Interviewer: What surface of the target does the binder cover?

Designer: A largely nonpolar patch of helix and neighbouring strands, with acidic residues at one edge. The target is the sulfurtransferase complex subunit TusB from a Methylococcales bacterium, and the binder is a nanobody. All structures and binding effects here are computed, not measured.

Interviewer: The target sequence is MLHIIAQSPIDSAIFQRIGAGDDVLFLDKAVLNLLEKGLLSEVLRSLLVEYQFFALADDLDVRGISSSELLQGITVITYSDFVNLTVKNSLIQTWS

The starting nanobody is EVQLVESGGGLVQAGGSLRLSCVASGIKGGMLLMAWYRQPPGNERDWVATIFRRREYYADSVKGRFTVSRDNAKNTLYLQMNSLEPEDTATYYCWDILDDIWGQGTLVTVSS

Structure prediction before any mutation:
């Protein structure tokens, strides 16, 4: 299942809905949740042990965020990679 | 309430062209991430094309023949289908991925 997160800050209820092997993608301003110095960094760091977290490179670039400012374990992806995630996953849930 | 209504399907001979439309109403988040899928008779839905923001992506089977586009002023998604083949016969659906809304589908039949 693919979860698309477009909100900032994240509603913590999301974390109870993510299942093992699910992909989680952060779009737009939601990439701000992935900053190492962010308010939810400790919670997200613990979740990265079990889940695949993705951020769009373009949404980081337009905000002047380098990958070194992100939590360790975040996978930065292209637009093409994102489209492939939406094709690979027949079930998609959006949080906005 | 968000609704998607496809139109433009019909019967066409191989080598012909069709233009499908998907009109969106009640959109709250815009048409940022839109896709076309198709379901051939007796088969599963297959991805056709995606438009995300200002970029277009295509399945290998339709590259160079199909073009996805969007008119934000009309809240309409288009699929221009050229050089149609019998294998393109399917019900075509538009999908607003971020809102998780599907249209009802429009049937395209390509005869030899």
């Amino acid at each position: 299942m693919l979860h698309i997160i477009a909100q900032s800050p994240i509603d913590s209820a999301i974390f109870q809905r993510i299942g093992a092997g699910d992909d989680v993608l952060f779009l737009d301003k939601a990439v701000l949740n992935l900053l190492e110095k962010g308010l939810l960094s400790e919670v997200l760091r613990s979740l990265l042990v079990e889940y695949q977290f993705f951020a769009l490179a373009d949404d980081l670039d337009v905000r002047g965020i380098s990958s070194s400012e992100l939590l360790q374990g975040i996978t930065v992806i292209t637009y093409s990679d994102f489209v492939n995630l939406t094709v690979k996953n027949s079930l998609i849930q959006t949080w906005s | 309430e968000v609704q998607l209504v496809e139109s433009g399907g019909g019967l066409v001979q191989a080598g012909g062209s069709l233009r499908l439309s998907c009109v969106a109403s009640g959109i709250k988040g815009g048409m940022l991430l839109m896709a076309w899928y198709r379901q051939p008779p007796g088969n599963e839905r297959d991805w056709v094309a995606t438009i995300f923001r200002r970029r277009e992506y295509y399945a290998d089977s339709v590259k160079g023949r199909f073009t996805v586009s969007r008119d934000n002023a009309k809240n309409t998604l288009y699929l221009q289908m050229n050089s149609l083949e019998p294998e393109d016969t399917a019900t075509y659906y538009c999908w607003d991925i971020l809102d998780d809304i599907w249209g009802q589908g429009t049937l395209v039949t390509v005869s030899s």

Numbering runs sequentially along each chain. How do they meet?

Designer: The binder's CDR2 loop lies against target Y79, S80, F82 and V83 and reaches the acidic D58 and D59. CDR1 also touches F82, framework W47 covers target V83 and V87, and CDR3 meets the strand residues I4, I92 and T94.

Interviewer: Take the first candidate, I to T at position 97 and D to S at 100, both in CDR3.

Designer: Predicted binding is unchanged. T97 keeps isoleucine's contact with target I92 and adds T86, while S100 hydrogen-bonds to the backbone of I92, a residue the aspartate only grazed. These gains bring no net benefit, so the start remains the working design.

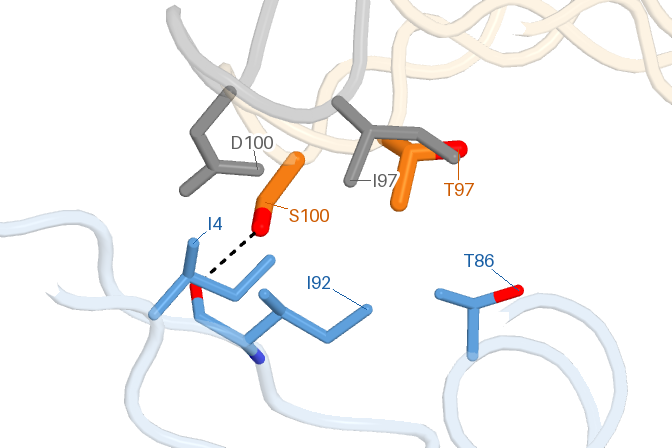
I to T at 97 and D to S at 100 near target I4, T86 and I92, with old side chains gray, new ones orange and target residues blue. In every panel, a dashed line is a polar contact in that particular model; a bond that most other predictions lack is treated as absent in the text.

Interviewer: What about Y to F at position 57, in CDR2?

Designer: It ranks higher and becomes the working design. Both rings lie against target Y79, S80 and V83, so the contacts don't explain the gain. Possibly tyrosine's hydroxyl gives up water there without finding a good partner.

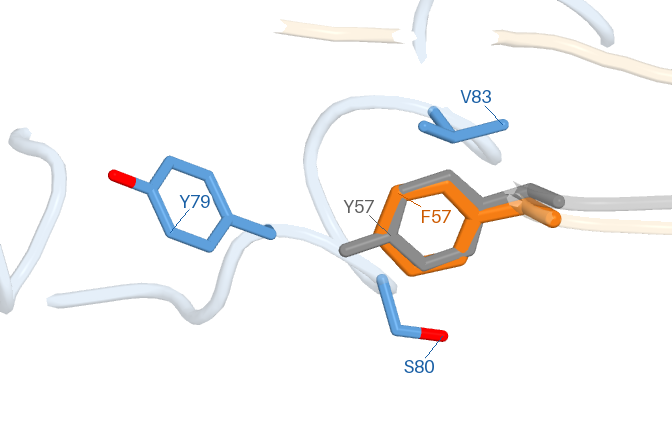
Y to F at 57, with target Y79, S80 and V83.

Interviewer: And L to M at position 33, in CDR1, with L to F at 98, in CDR3?

Designer: The pair outperforms in silico and is carried forward. Leucine 33 met only target F82, whereas methionine also reaches V83 and T86. F98 retains the contact with target I4 and the backbone hydrogen bond to T94, and now rests against L27, F82 and T94. Binder F52 loses target L56. Fuller coverage of nonpolar surface probably helps, though neither change can be credited alone.

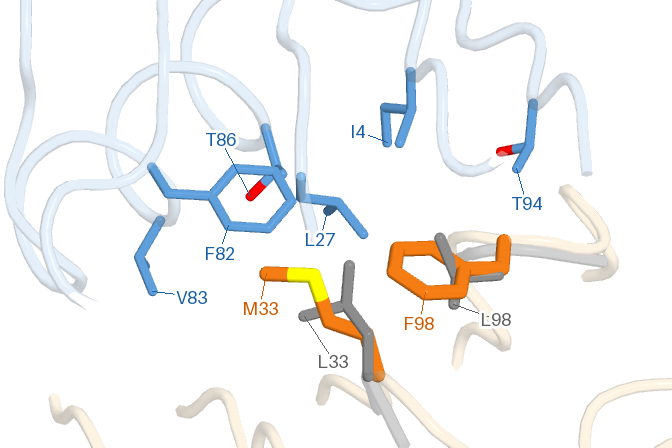
L to M at 33 and L to F at 98, with target I4, L27, F82, V83, T86 and T94.

Interviewer: How do F to Y at position 52 and R to K at 53 fare, in CDR2?

Designer: Predicted binding is reduced, and both are dropped. Y52 still meets target Y79 and F82. But arginine 53 formed salt bridges with target D58 and D59 and both hydrogen-bonded to and leaned on Y79, while lysine merely brushes D59 and Y79. Binder F98 also loosens against T94. I suspect the lysine, which keeps the charge but lacks arginine's broad hydrogen-bonding head.

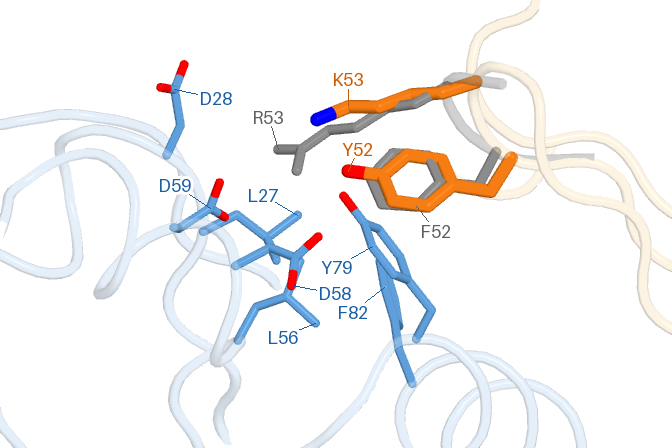
F to Y at 52 and R to K at 53, with target residues including D58, D59, Y79 and F82.

Interviewer: Suppose we change M back to L at position 33, and F to S at 98.

Designer: That ranks far lower. L33 retreats to target F82 alone, and S98 hardly reaches T94, giving up I4, L27, F82 and the backbone hydrogen bond. Elsewhere, binder R53 gains a salt bridge to target D28 but no longer leans on Y79, and binder I97, now at T86 in the working design, shifts to I92. The lost nonpolar coverage is the likely cost.

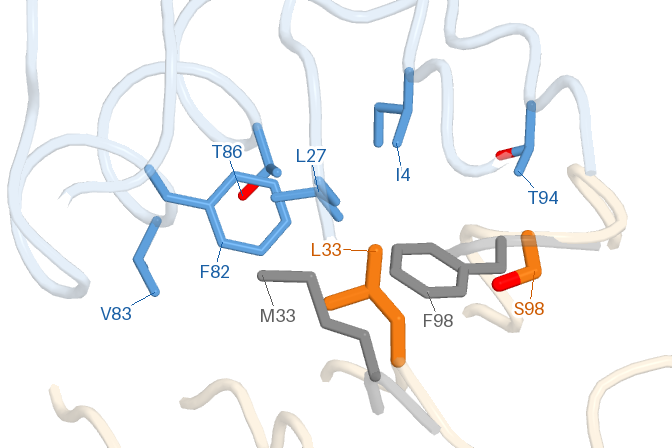
M to L at 33 and F to S at 98, with target I4, L27, F82, V83, T86 and T94.

Interviewer: What does R to E at position 54, in CDR2, do?

Designer: The calculation treats it as about neutral, and it isn't kept. Neither residue makes lasting contact with the target, which may be why reversing the charge is tolerated. Binder R53 again picks up target D28, without evident benefit.

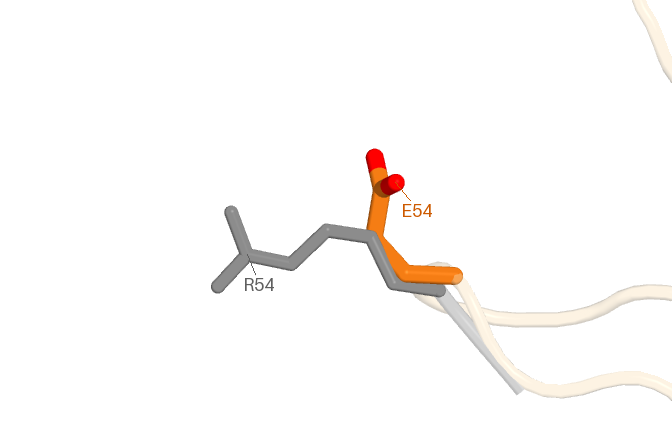
R to E at 54, with no target residue near enough to draw.

Interviewer: And R to K at position 53 with D to Q at 100?

Designer: This is strongly disfavored by the calculation, which finds no reliable placement for the binder. There are thus no new contacts to read. Aspartate 100 only skimmed target I92, so disturbing arginine's network with D58, D59 and Y79 is the more plausible cause.

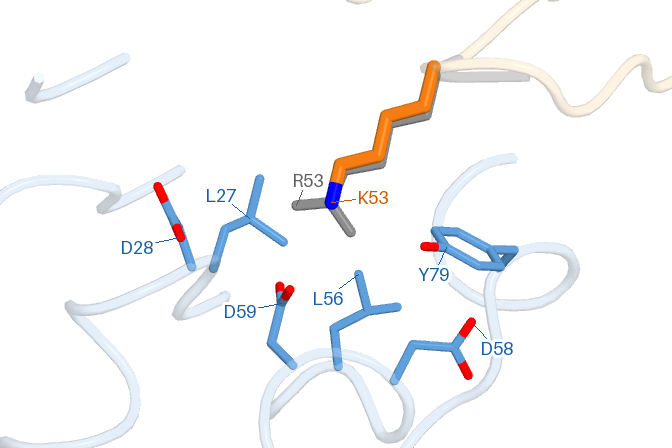
R to K at 53, with target residues including D58, D59 and Y79.

Interviewer: How about R to T at position 53 with D to M at 100?

Designer: It also underperforms by a wide margin in silico, with an uncertain pose. Threonine is short and uncharged, so it cannot replace the salt bridges to target D58 and D59. The methionine's share is unknown.

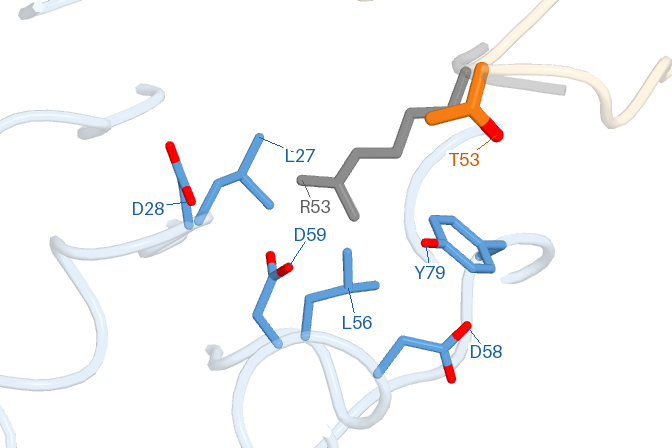
R to T at 53, with target residues including D58, D59 and Y79.

Interviewer: Consider T to D at position 50, in CDR2, with I to S at 97.

Designer: Predicted binding is greatly reduced, and the binder has no dependable pose. T50 sat against target V83 and I97 against T86. Putting a charge beside valine could be costly, as could shrinking the side chain at 97.

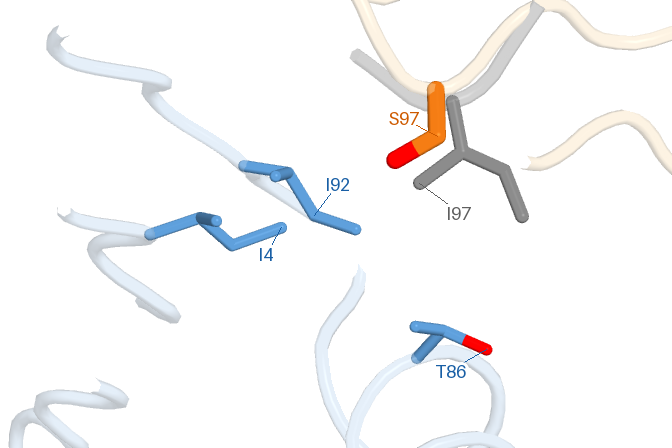
I to S at 97, overlaid on the working design's pose, with target I4, T86 and I92.

Interviewer: What happens with F to Y at position 52 alone?

Designer: It ranks about level, so the phenylalanine stays. Either ring meets target Y79 and F82. Binder R53 gains target D28, and binder F98 loosens against T94. Since tyrosine is tolerated alone, the earlier loss when it was paired with lysine 53 points to the lysine.

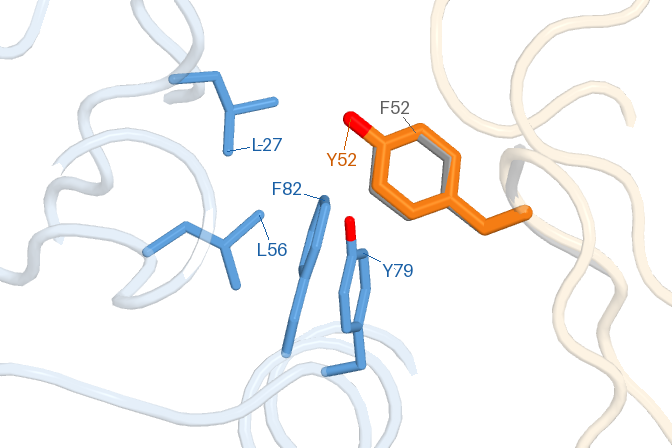
F to Y at 52, with target L27, L56, Y79 and F82.

Interviewer: And F to Q at position 52 with I to Y at 97?

Designer: The combination is computed to be very unfavorable, with no trustworthy pose. Glutamine removes the ring that lay against target Y79 and F82, while tyrosine may be too bulky where isoleucine met T86. Either could be responsible.

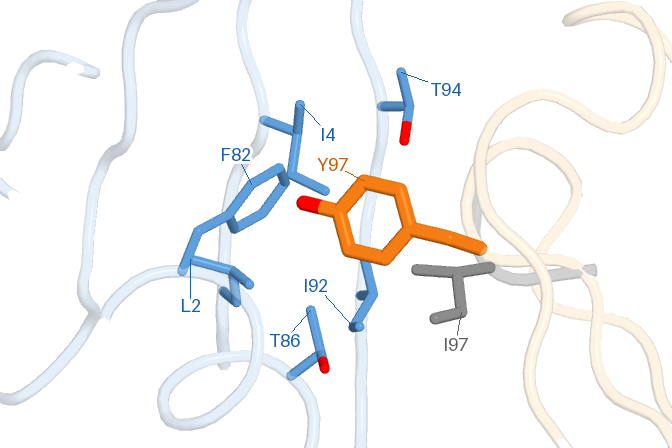
I to Y at 97, overlaid on the working design's pose, with target residues including F82, T86 and I92.

Interviewer: Where does T to A at position 50 with I to F at 97 land?

Designer: It ranks far below the working design, and its placement is unresolved. Alanine offers target V83 less surface than threonine did, and phenylalanine might crowd the space by T86. The effects can't be separated.

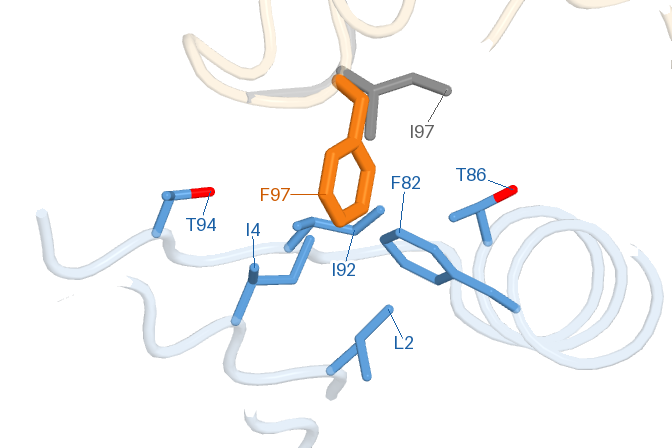
I to F at 97, overlaid on the working design's pose, with target residues including F82, T86 and I92.

Interviewer: What about F to N at position 57 and F to E at 98?

Designer: Predicted binding is sharply reduced, and no credible pose emerges. One ring covered target Y79, S80 and V83, and the other I4, L27, F82 and T94. Polar replacements presumably suit these patches poorly, particularly a charged one.

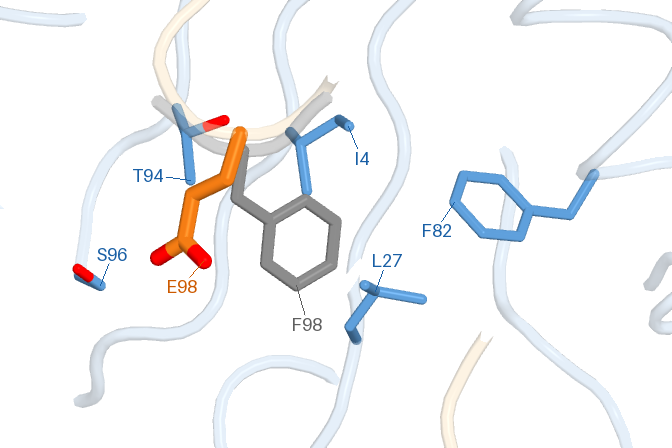
F to E at 98, with target I4, L27, F82, T94 and S96.

Interviewer: And F to V at position 57?

Designer: Valine ranks lower. It holds on to target V83 but loses Y79 and S80, apparently being too short to span them. A new salt bridge from binder R55 to target D58 doesn't compensate.

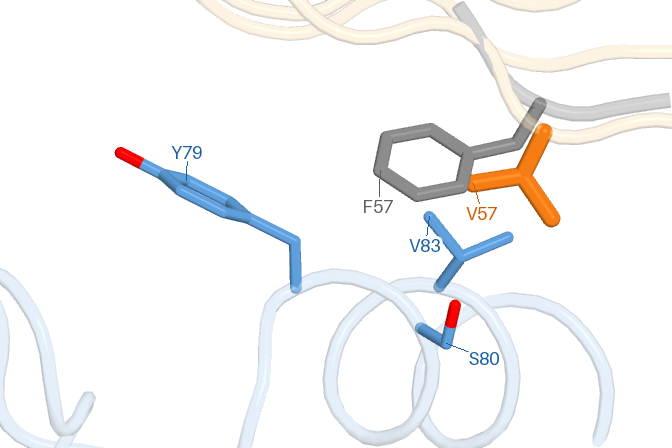
F to V at 57, with target Y79, S80 and V83.

Interviewer: How does R to N at position 55, in CDR2, compare?

Designer: Predicted binding is essentially unchanged, and the arginine stays. Both side chains rest against target Y79, suggesting that this contact doesn't require a positive charge.

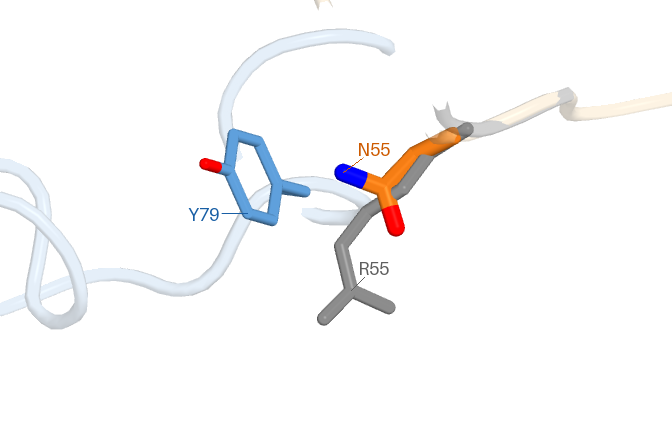
R to N at 55, with target Y79.

Interviewer: What of F to L at position 57?

Designer: It underperforms in silico. Leucine touches the same target residues, Y79, S80 and V83, so the contacts alone don't account for the drop. A flat ring may fit this helix face better than a branched chain.

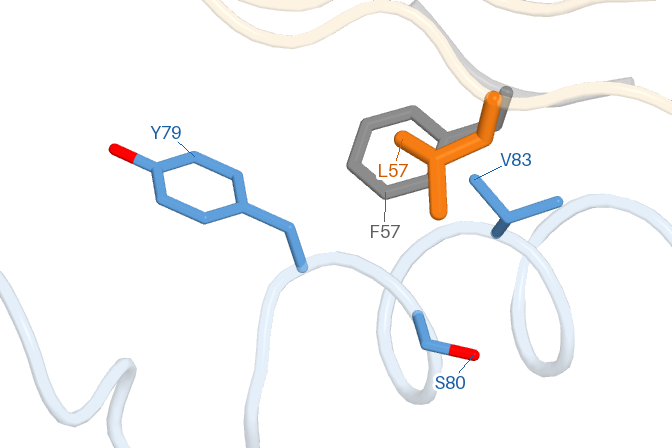
F to L at 57, with target Y79, S80 and V83.

Interviewer: Take G to E at position 30, in CDR1, with D to S at 100.

Designer: Predicted binding is improved, and this becomes the working design. Position 30 makes no persistent target contact before or after. S100 replaces aspartate's glancing touch with a hydrogen bond to the backbone of target I92. That could help, but the same bond brought no net gain alongside T97, and glutamate may act indirectly, so the credit stays with the pair.

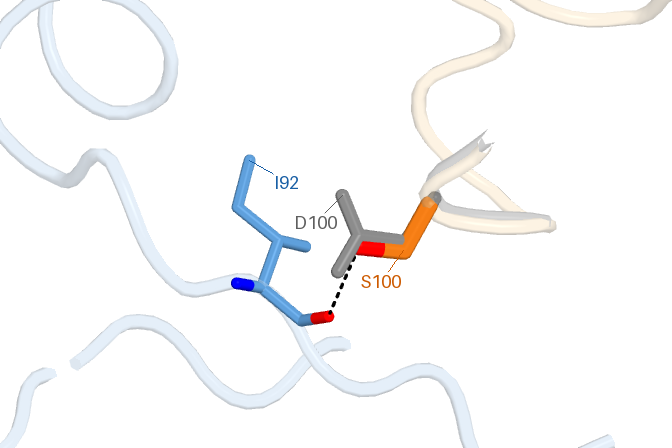
D to S at 100, with target I92.

Interviewer: And R to T at position 53 with F to L at 57?

Designer: The calculation heavily disfavors it. T53 loses hold of target D58, D59 and Y79, while L57 keeps the ring's neighbours. Contacts shift elsewhere: binder M33 trades target T86 for L27, F52 gains V83, W95 gains T86, and F98 loses I4 and L27. Leucine was already unfavorable alone, and losing the arginine probably deepens the drop.

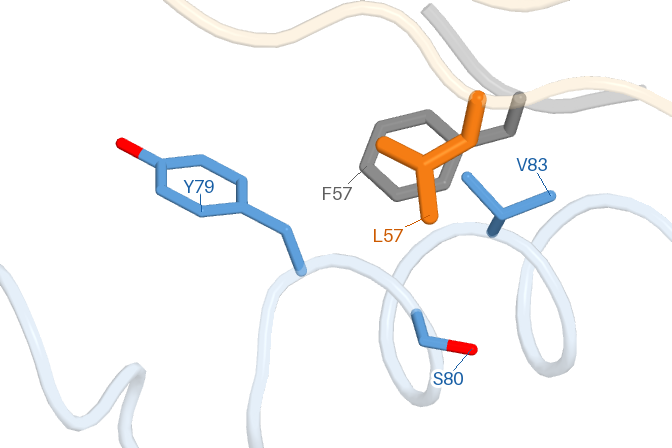
F to L at 57, with target Y79, S80 and V83.

Interviewer: Which design comes out best overall?

Designer: The one carrying E30, M33, F57, F98 and S100. It ranks far above the start, with a confidently predicted interface.

Its sequence is EVQLVESGGGLVQAGGSLRLSCVASGIKGEMLMMAWYRQPPGNERDWVATIFRRREFYADSVKGRFTVSRDNAKNTLYLQMNSLEPEDTATYYCWDIFDSIWGQGTLVTVSS

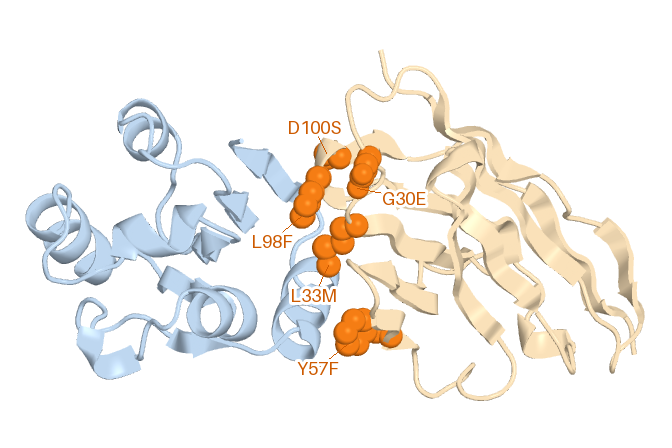
The whole final complex, with the target pale blue, the binder pale orange and side chains that differ from the start as orange spheres.

Interviewer: So what does this target want from a binder?

Designer: The predictions favor arginine at binder position 53, engaging target D58, D59 and Y79, next to broad nonpolar coverage. That means phenylalanine at 57 over target Y79, S80 and V83, and phenylalanine or tyrosine at 52 against Y79 and F82. They favor methionine at 33, by F82 and T86, together with phenylalanine at 98, which covers I4, L27 and F82 and keeps a backbone hydrogen bond to T94. Serine at 100, bonding to the backbone of target I92, is favored in company with glutamate at 30. Binder W47 and W95 contribute contacts but are never varied, while 54 and 55 tolerate the changes tried.

The predictions argue against lysine or threonine at 53, valine or leucine at 57, and polar residues at 98. They also suggest keeping threonine at 50 and a medium, branched side chain at 97, although the evidence at 50, 97 and 98 comes entirely from paired changes.